# Mutating an antibody Fv against a cupin barrel domain

The target is a cupin superfamily barrel domain protein from Negativicutes.

Target sequence: MSVFPEIIRHIPQRDYGIEGLTVRVDHTSTGTVYFVSAEKEVHFPEHAHAEQWTIVVSGKCLLTMDGATRTYQQGDTYVIPGNKKHQITLCAGYAEVDYVDDPCDGEA

Starting Fv, numbered sequentially along each chain: VH: EVTLKESGPALVKPTQTLTLTCTFSGFSLNRSYVALGWIRQPPGKALEWLANIEGDVLKSYNPSLKNRLTISKDTSKNQVVLTMTNMDPVDTATYYCARIYKFNLDVWGQGTMVTVSS VL: DIQMTQSPSSLSASVGDRVTITCLASEDVSNYLAWYQQKPGKAPKLLIYAADNLESGVPSRFSGSGSGTDYTLTISSLQPEDFATYYCQQYWISSYTFGGGTKVEIK

A model of the two together, with the target as the first chain:
């Protein structure tokens, strides 16, 4: 059962081979929006990308960045600076919305 | 200009592992709306999608082949590598790499023919 | 997986003919459907994305239509360079699948 409303469920789903993970992605002229939910615990290894703002919709996650791990839960927001290496664990029952500052209209 | 070129062996024996390299230029895989995919086409038959790689950690595989496929990238060389294990004569095909831009395969390499036979 | 059934598998037509190719998805793909053109010995070329949007540089005689599970590629007036094989492809889910192809041949 998705915590996201029907208009979000019309956005393409990406299957990354991770059990319990559902990701929907919208690439816009101003940035990329991810709608993420995890029915089961999901571990993402260390990686980096463009600046990301996140709001936690439900559940909690553990973000490790600069050697420190912080827990974020429903209603919390956080920012991952551009090109900052980070690792994240999504606890079971988690959902978030991500905005990544990577607009598609600026590519040559 | 955006270019992609496939390289690898033209002939592989049954049970061997195929390793294909896609060398690309003119774009970066560090953008969230850009990915790279592998597609194959047996002679005279339809296209079959194999795998995508997006960012550092997001990979998708054709479910019927997932146990045989591994995709990885080396951003220092602008290369993506596809490995396919336990090759069989039915895997004889032209293998393409292609850029994925906002989900669409918009630029394709020329393809490389791989024949699997004894 | 979403299965794509394309029809006809082949057709013969003359220059100037109107050609219609259909693509049936096994489930609703919500207009996340693309069409590709492939000439012998060449890589496929993207023609149409999002069911009805022409890729840059594609002639206006090509058009796409449809919704839900049923999609159509139309060539309004067939030209000599349009004799090729055409594929539909869904990208609604990341497990991309292609139709079986439609070969358009000279009559």
């Amino acid at each position: 059962m998705s915590v996201f409303p029907e208009i979000i469920r019309h956005i393409p789903q990406r299957d990354y081979g991770i059990e319990g993970l559902t990701v929907r992605v919208d690439h816009t002229s101003t940035g990329t929006v991810y709608f993420v939910s995890a029915e089961k615990e999901v571990h993402f290894p260390e990686h980096a990308h463009a600046e990301q703002w996140t709001i936690v919709v439900s559940g909690k996650c553990l973000l490790t960045m600069d050697g420190a791990t912080r827990t974020y839960q429903q209603g919390d927001t956080y920012v991952i600076p551009g090109n900052k290496k980070h690792q994240i664990t999504l606890c079971a029952g988690y959902a978030e919305v991500d905005y990544v500052d990577d607009p598609c209209d600026g590519e040559a | 200009e955006v270019t992609l070129k496939e390289s690898g062996p033209a002939l592989v024996k049954p049970t061997q592992t195929l390793t294909l390299t896609c060398t690309f230029s003119g774009f970066s895989l560090n953008r969230s709306y850009v990915a790279l995919g592998w597609i194959r086409q047996p002679p005279g038959k339809a296209l079959e999608w194999l795998a995508n790689i997006e960012g550092d950690v997001l990979k998708s595989y054709n479910p019927s082949l997932k146990n045989r496929l591994t995709i990885s990238k080396d951003t220092s060389k602008n290369q993506v590598v596809l490995t396919m294990t336990n090759m069989d004569p039915v895997d004889t095909a032209t293998y393409y790499c292609a850029r994925i831009y906002k989900f669409n395969l918009d630029v394709w390499g020329q393809g490389t023919m791989v024949t699997v036979s004894s | 997986d979403i299965q794509m059934t394309q029809s006809p598998s082949s057709l013969s037509a003359s220059v100037g003919d109107r050609v219609t190719i259909t693509c049936l998805a096994s489930e609703d793909v919500s207009n996340y459907l693309a069409w590709y053109q492939q000439k012998p010995g060449k890589a496929p070329k993207l023609l149409i994305y999002a069911a009805d949007n022409l890729e840059s540089g594609v002639p206006s005689r090509f058009s796409g239509s449809g919704s839900g599970t049923d999609y159509t590629l139309t060539i309004s007036s067939l030209q000599p360079e349009d004799f090729a094989t055409y594929y539909c492809q869904q990208y609604w889910i990341s497990s991309y699948t292609f139709g079986g192809g439609t070969k358009v041949e000279i009559k």

All structures and effects on binding here are computed by a structure prediction model, not measured.

## Step 1: heavy S32R

Given heavy S32R, the variant is expected to bind less well than the starting design, our first template. In CDR-H1, Ser32 sits against target Thr32 and Asp102 and hydrogen-bonds to both. With arginine, the antibody cannot be placed reliably, perhaps because a long side chain does not fit this close polar site.

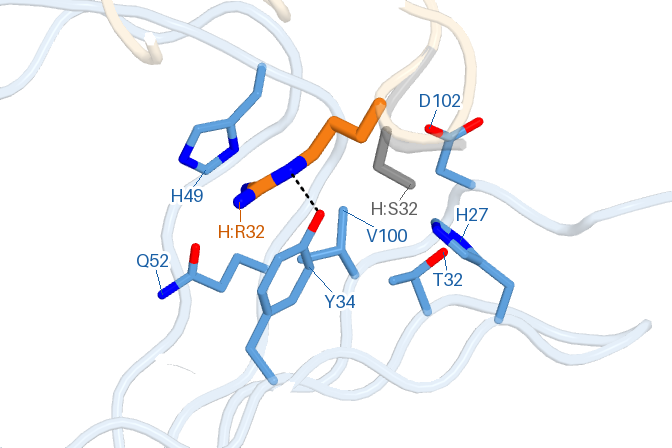
Heavy S32R, old side chain in gray and new in orange, with target residues including Thr32 and Asp102 in blue. In every panel, a dashed line is a polar contact in that particular model; some don't hold up in repeat predictions, and the text doesn't count them.

## Step 2: light S94G

When it comes to light S94G, predicted binding gets worse. Ser94 in CDR-L3 hydrogen-bonds to the target backbone at Gln13 and Asp15 and rests on Arg14. The glycine variant has no dependable pose. Removing the hydroxyl and freeing the backbone may unsettle this pairing.

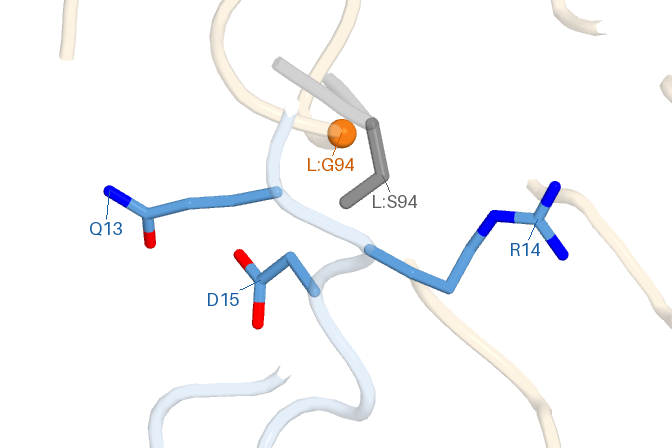
Light S94G beside target Gln13, Arg14 and Asp15.

## Step 3: heavy S32K

The binder is altered by heavy S32K, and its predicted grip loosens. Serine's hydrogen bonds to target Thr32 and Asp102 again give way to an uncertain pose. Lysine, like arginine, could complement an aspartate, so size probably matters more here than charge.

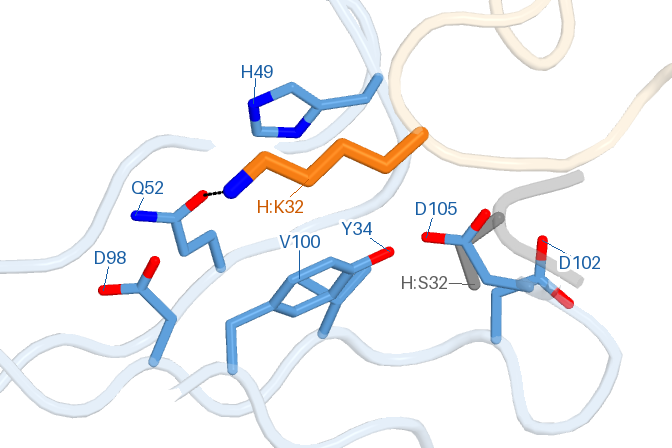
Heavy S32K with target Tyr34, Asp98 and Asp102.

## Step 4: light W92Q

Given light W92Q, the variant is expected to far surpass the template in binding, and replaces it. Trp92 in CDR-L3 lies across target His10, Ile11 and Pro12. Glutamine gives up that packing and a backbone hydrogen bond to target Arg14, but keeps the backbone pairing with Gln13.

Nearby, light Ser30 gains a hydrogen bond to target His10 and light Ile93 meets target Asp15, while heavy Ser32 and Asp56 lose some packing. A slimmer, polar residue may let the light chain settle better.

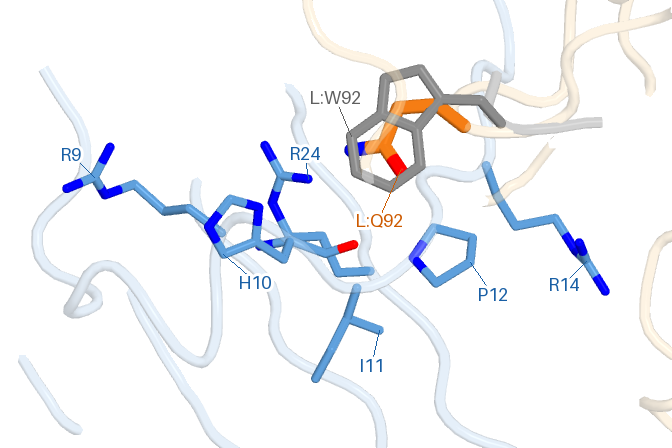
Light W92Q beside target His10, Ile11 and Pro12.

## Step 5: heavy R31K, heavy V57I and light S30Y

With heavy R31K, heavy V57I and light S30Y, predicted binding gets better, and all three enter the template. Heavy Lys31 still touches target Asp102, without arginine's salt bridge. In CDR-H2, the larger Ile57 extends valine's contact with target Pro45 to Phe44 and His47. In CDR-L1, Tyr30 trades serine's hydrogen bond to target His10 for packing. Broader packing may outweigh the lost polar bonds, but no single mutation can take the credit.

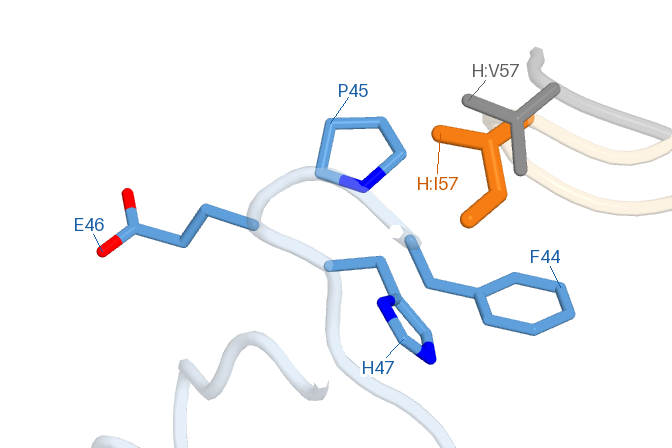
Heavy V57I with target Phe44, Pro45 and His47.

## Step 6: heavy E54H, heavy G55S and light Q92F

The binder receives heavy E54H, heavy G55S and light Q92F. Its modelled grip is greatly loosened. Heavy Glu54 in CDR-H2 forms a salt bridge with target Arg14 and a hydrogen bond with Tyr16, while light Gln92 now bonds to the target backbone at His10 and Gln13. Neither replacement holds a lasting contact, and heavy position 55 has none before or after. The pose shifts, plausibly because these polar anchors are gone.

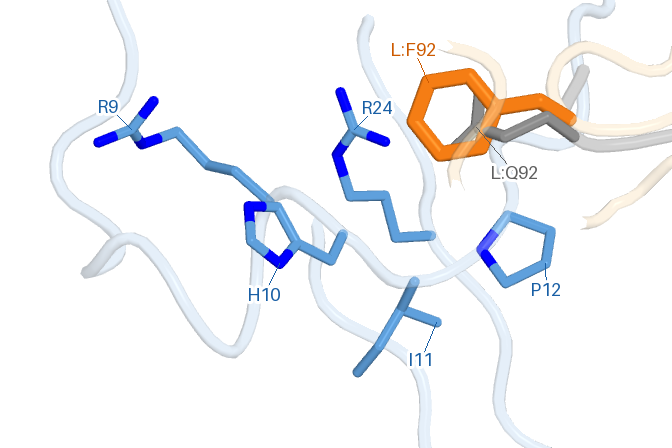
Light Q92F with target His10, Ile11 and Pro12.

## Step 7: heavy S60K

Given heavy S60K, binding is expected to fall far short of the template's. Ser60 in CDR-H2 hydrogen-bonds to the backbone of target Asp15. Lysine might seem a good partner for that acidic residue, yet no reliable pose emerges. It may be too long for a spot that suits a short hydroxyl side chain.

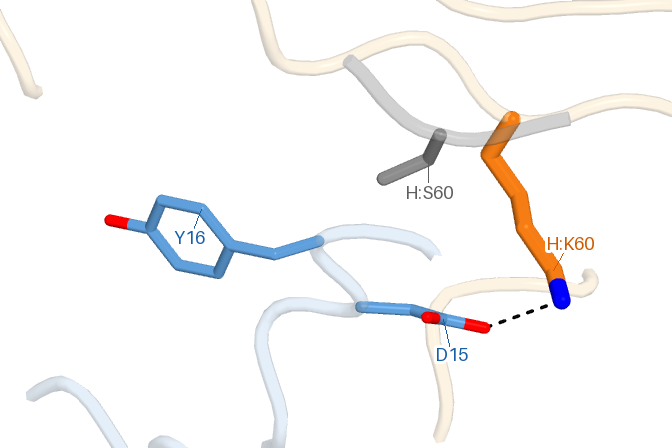
Heavy S60K beside target Asp15 and Tyr16.

## Step 8: heavy Y33I

As for heavy Y33I, computed binding gets worse. Tyr33 in CDR-H1 spans target His27, Asp102, Pro103 and Cys104, whereas isoleucine reaches only His27 and Cys104. Heavy Lys102 also leaves target His27, although heavy Ser32 gains a hydrogen bond to target Tyr34. The broad ring probably covers this patch better.

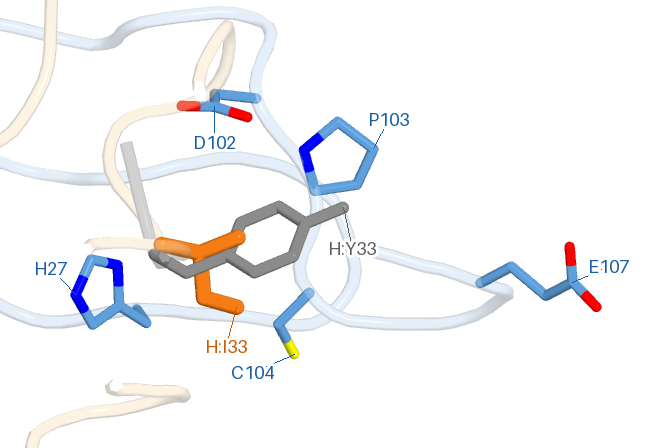
Heavy Y33I with target His27, Asp102, Pro103 and Cys104.

## Step 9: heavy S32G, light Q92W and light I93S

The binder is altered by heavy S32G, light Q92W and light I93S, and its predicted grip weakens sharply. It adopts a different pose. Heavy Gly32 lacks serine's bonds to target Thr32 and Asp102 and only grazes Gly106. Light Trp92 lies on target His43, Phe44, Pro45 and Gln87, pairing its backbone with Glu46 instead of Gln13. Light Ser93 brushes target Glu46, where isoleucine had rested on Gln13 and Asp15. The new contacts apparently cannot replace the original arrangement.

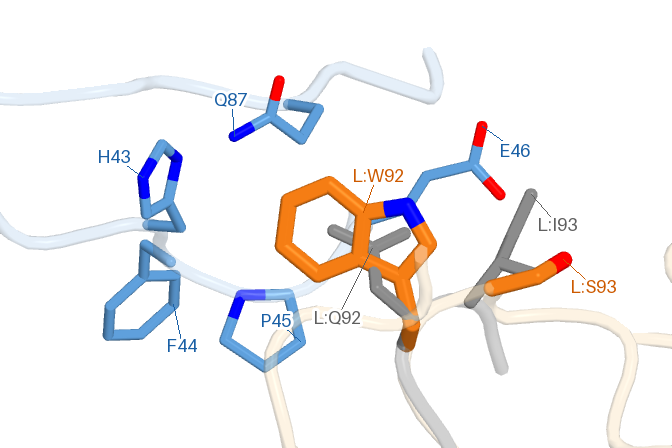
Light Q92W and I93S near target Phe44, Pro45 and Glu46, with the old binder laid onto the new pose.

## Step 10: heavy R99P, light Y32L and light S95R

Given heavy R99P, light Y32L and light S95R, the variant is expected to bind far less well. Light Leu32 keeps tyrosine's contact with target Pro12, and light Arg95 turns a glancing contact with target Asp15 into a salt bridge. In CDR-H3, Pro99 loses arginine's faint touch on target Ala108. The pose shifts, and heavy Ser32 loses its hydrogen bonds. Proline may distort the loop, though its effect is not isolated.

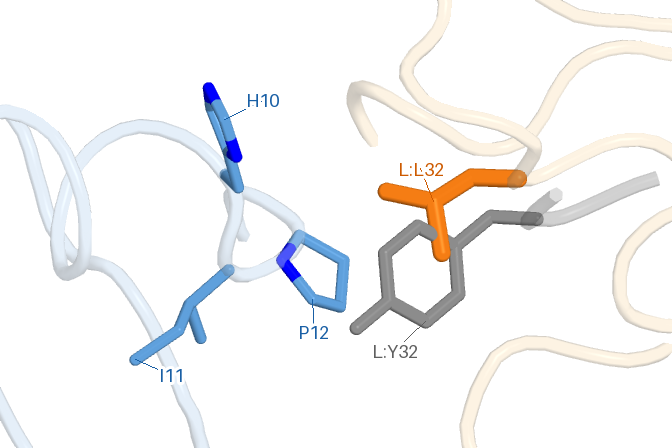
Light Y32L beside target His10, Ile11 and Pro12.

## Step 11: heavy F103I

When it comes to heavy F103I, predicted binding stays about where it was, and the template is unchanged. Phe103 in CDR-H3 contacts target Pro12, Val25 and His27. Isoleucine keeps only Pro12, and heavy Ser60 loses its bond to target Asp15. The contacts do not explain why these losses cost so little.

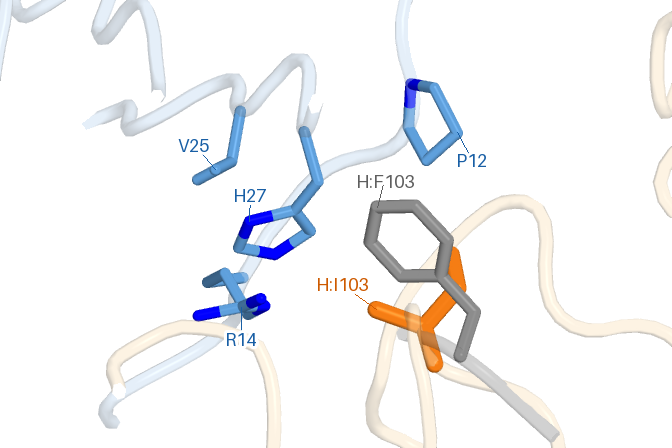
Heavy F103I with target Pro12, Val25 and His27.

## Step 12: heavy G55S

The binder takes heavy G55S alone. Its predicted grip tightens, making this the new template. Neither residue at this CDR-H2 position stays in touch with the target, so contacts offer no explanation, although serine might restrain the loop. The loss in step 6 therefore probably comes from the accompanying mutations or their combination.

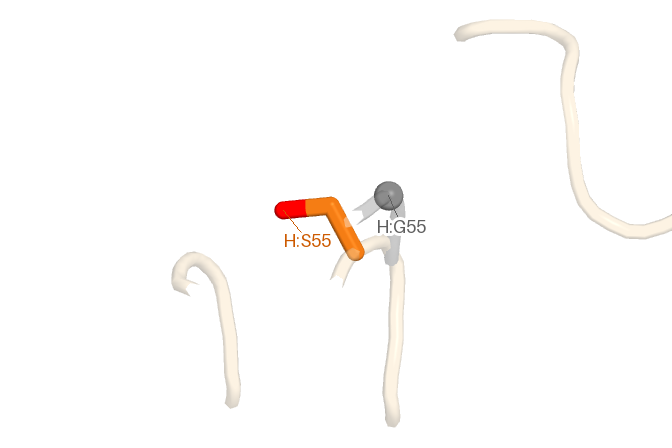
Heavy G55S, with no target residue close enough to draw.

## Step 13: light Y30H

Given light Y30H, the variant is expected to roughly equal the template in binding, so tyrosine stays. Both side chains lean on target His10, suggesting that either flat ring serves at this CDR-L1 position.

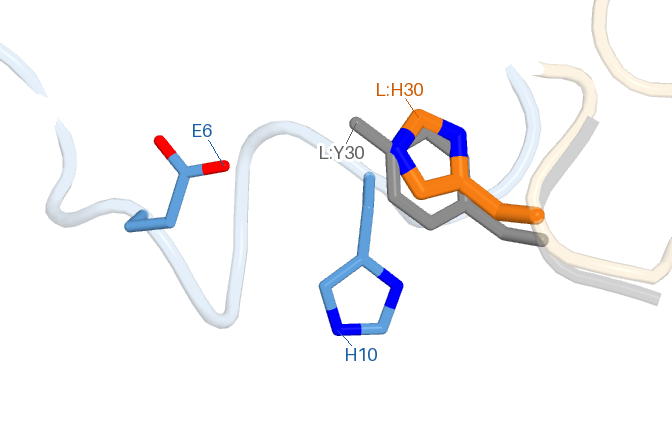
Light Y30H near target Glu6 and His10.

## Step 14: heavy N30S, light Q92F and light Y96W

With heavy N30S, light Q92F and light Y96W, modelled binding gets worse. Heavy Ser30 gains a marginal contact with target Asp102, while light position 96 has no stable contact either way. Light Phe92 covers target His10, Ile11 and Pro12 and still pairs with Gln13, but lacks glutamine's bond to the His10 backbone. Light Ile93 leaves target Asp15 as light Ser94 settles against it. The resemblance to the starting tryptophan makes the ring a suspect, though an unproven one.

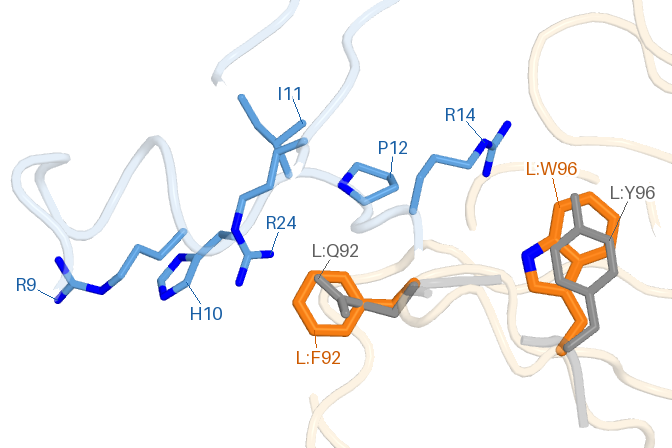
Light Q92F and Y96W with target His10, Ile11, Pro12 and Arg14.

## Step 15: heavy S60D

The binder is altered by heavy S60D, which greatly loosens its predicted grip. In place of serine's hydrogen bond, aspartate puts a negative charge against target Asp15, and heavy Glu54 loses its packing against target Arg14 and Tyr16. Repulsion probably contributes, but since lysine also fares badly, the site seems to prefer a small, neutral residue.

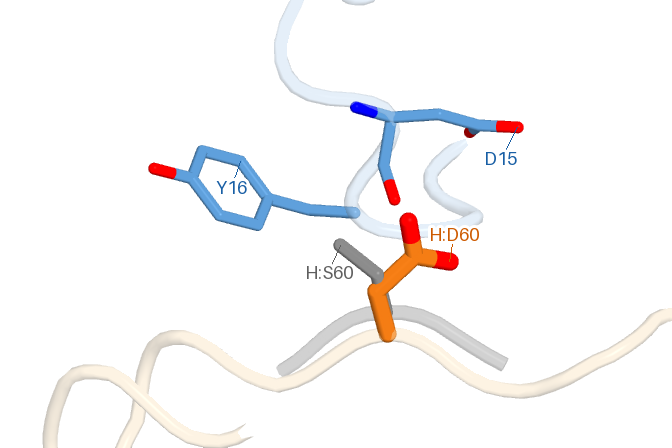
Heavy S60D beside target Asp15 and Tyr16.

## Step 16: heavy K102R

Given heavy K102R, binding is expected to be about equal, and the template keeps lysine. In CDR-H3, arginine preserves the packing against target His27 and Cys104 and adds a hydrogen bond to the His27 backbone. Heavy Ser32 and light Tyr32 gain packing against target Thr32 and Ile11, respectively. These additions bring no clear benefit, suggesting that either long, basic side chain suffices.

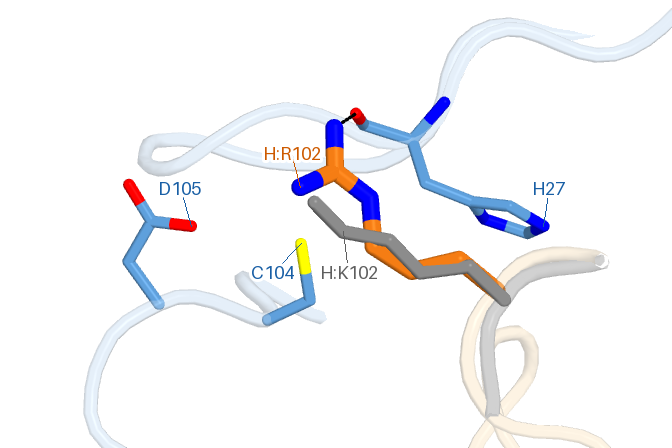
Heavy K102R with target His27, Cys104 and Asp105.

## The best design and what the target wants

The best design is the template from step 12, carrying heavy R31K, G55S and V57I with light S30Y and W92Q. It is predicted to bind far better than the start, with a confidently modelled interface.

Final Fv: VH: EVTLKESGPALVKPTQTLTLTCTFSGFSLNKSYVALGWIRQPPGKALEWLANIESDILKSYNPSLKNRLTISKDTSKNQVVLTMTNMDPVDTATYYCARIYKFNLDVWGQGTMVTVSS VL: DIQMTQSPSSLSASVGDRVTITCLASEDVYNYLAWYQQKPGKAPKLLIYAADNLESGVPSRFSGSGSGTDYTLTISSLQPEDFATYYCQQYQISSYTFGGGTKVEIK

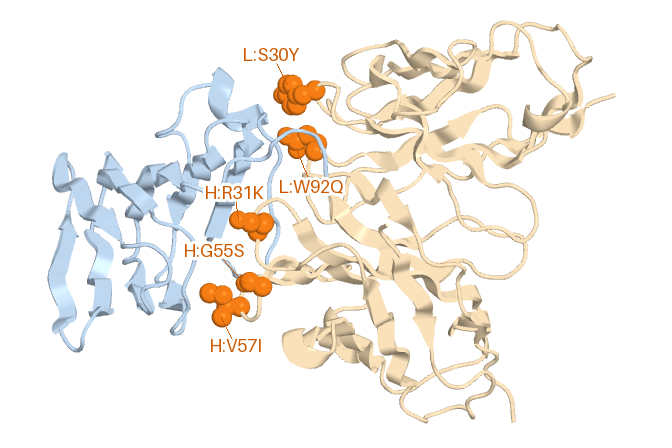
The final complex, with the target pale blue, the binder pale orange and side chains that differ from the start as orange spheres.

Along the target's His10 to Tyr16 stretch, the predictions favor neutral polar residues that hydrogen-bond to backbone: light Gln92, light Ser94 and heavy Ser60. Heavy Glu54 supplies an acidic partner for target Arg14, though it is never varied alone. Around target Asp102, they favor a small serine at heavy 32 and a broad aromatic ring at heavy 33.

Serine is also favored at heavy 55, despite making no lasting contact, while heavy Lys31, heavy Ile57 and light Tyr30 are supported only as a group. There is latitude for another ring at light 30, another basic residue at heavy 102 and a smaller hydrophobe at heavy 103.

The predictions argue against long basic residues at heavy 32, either charge at heavy 60, glycine at light 94, and tryptophan, probably phenylalanine too, at light 92.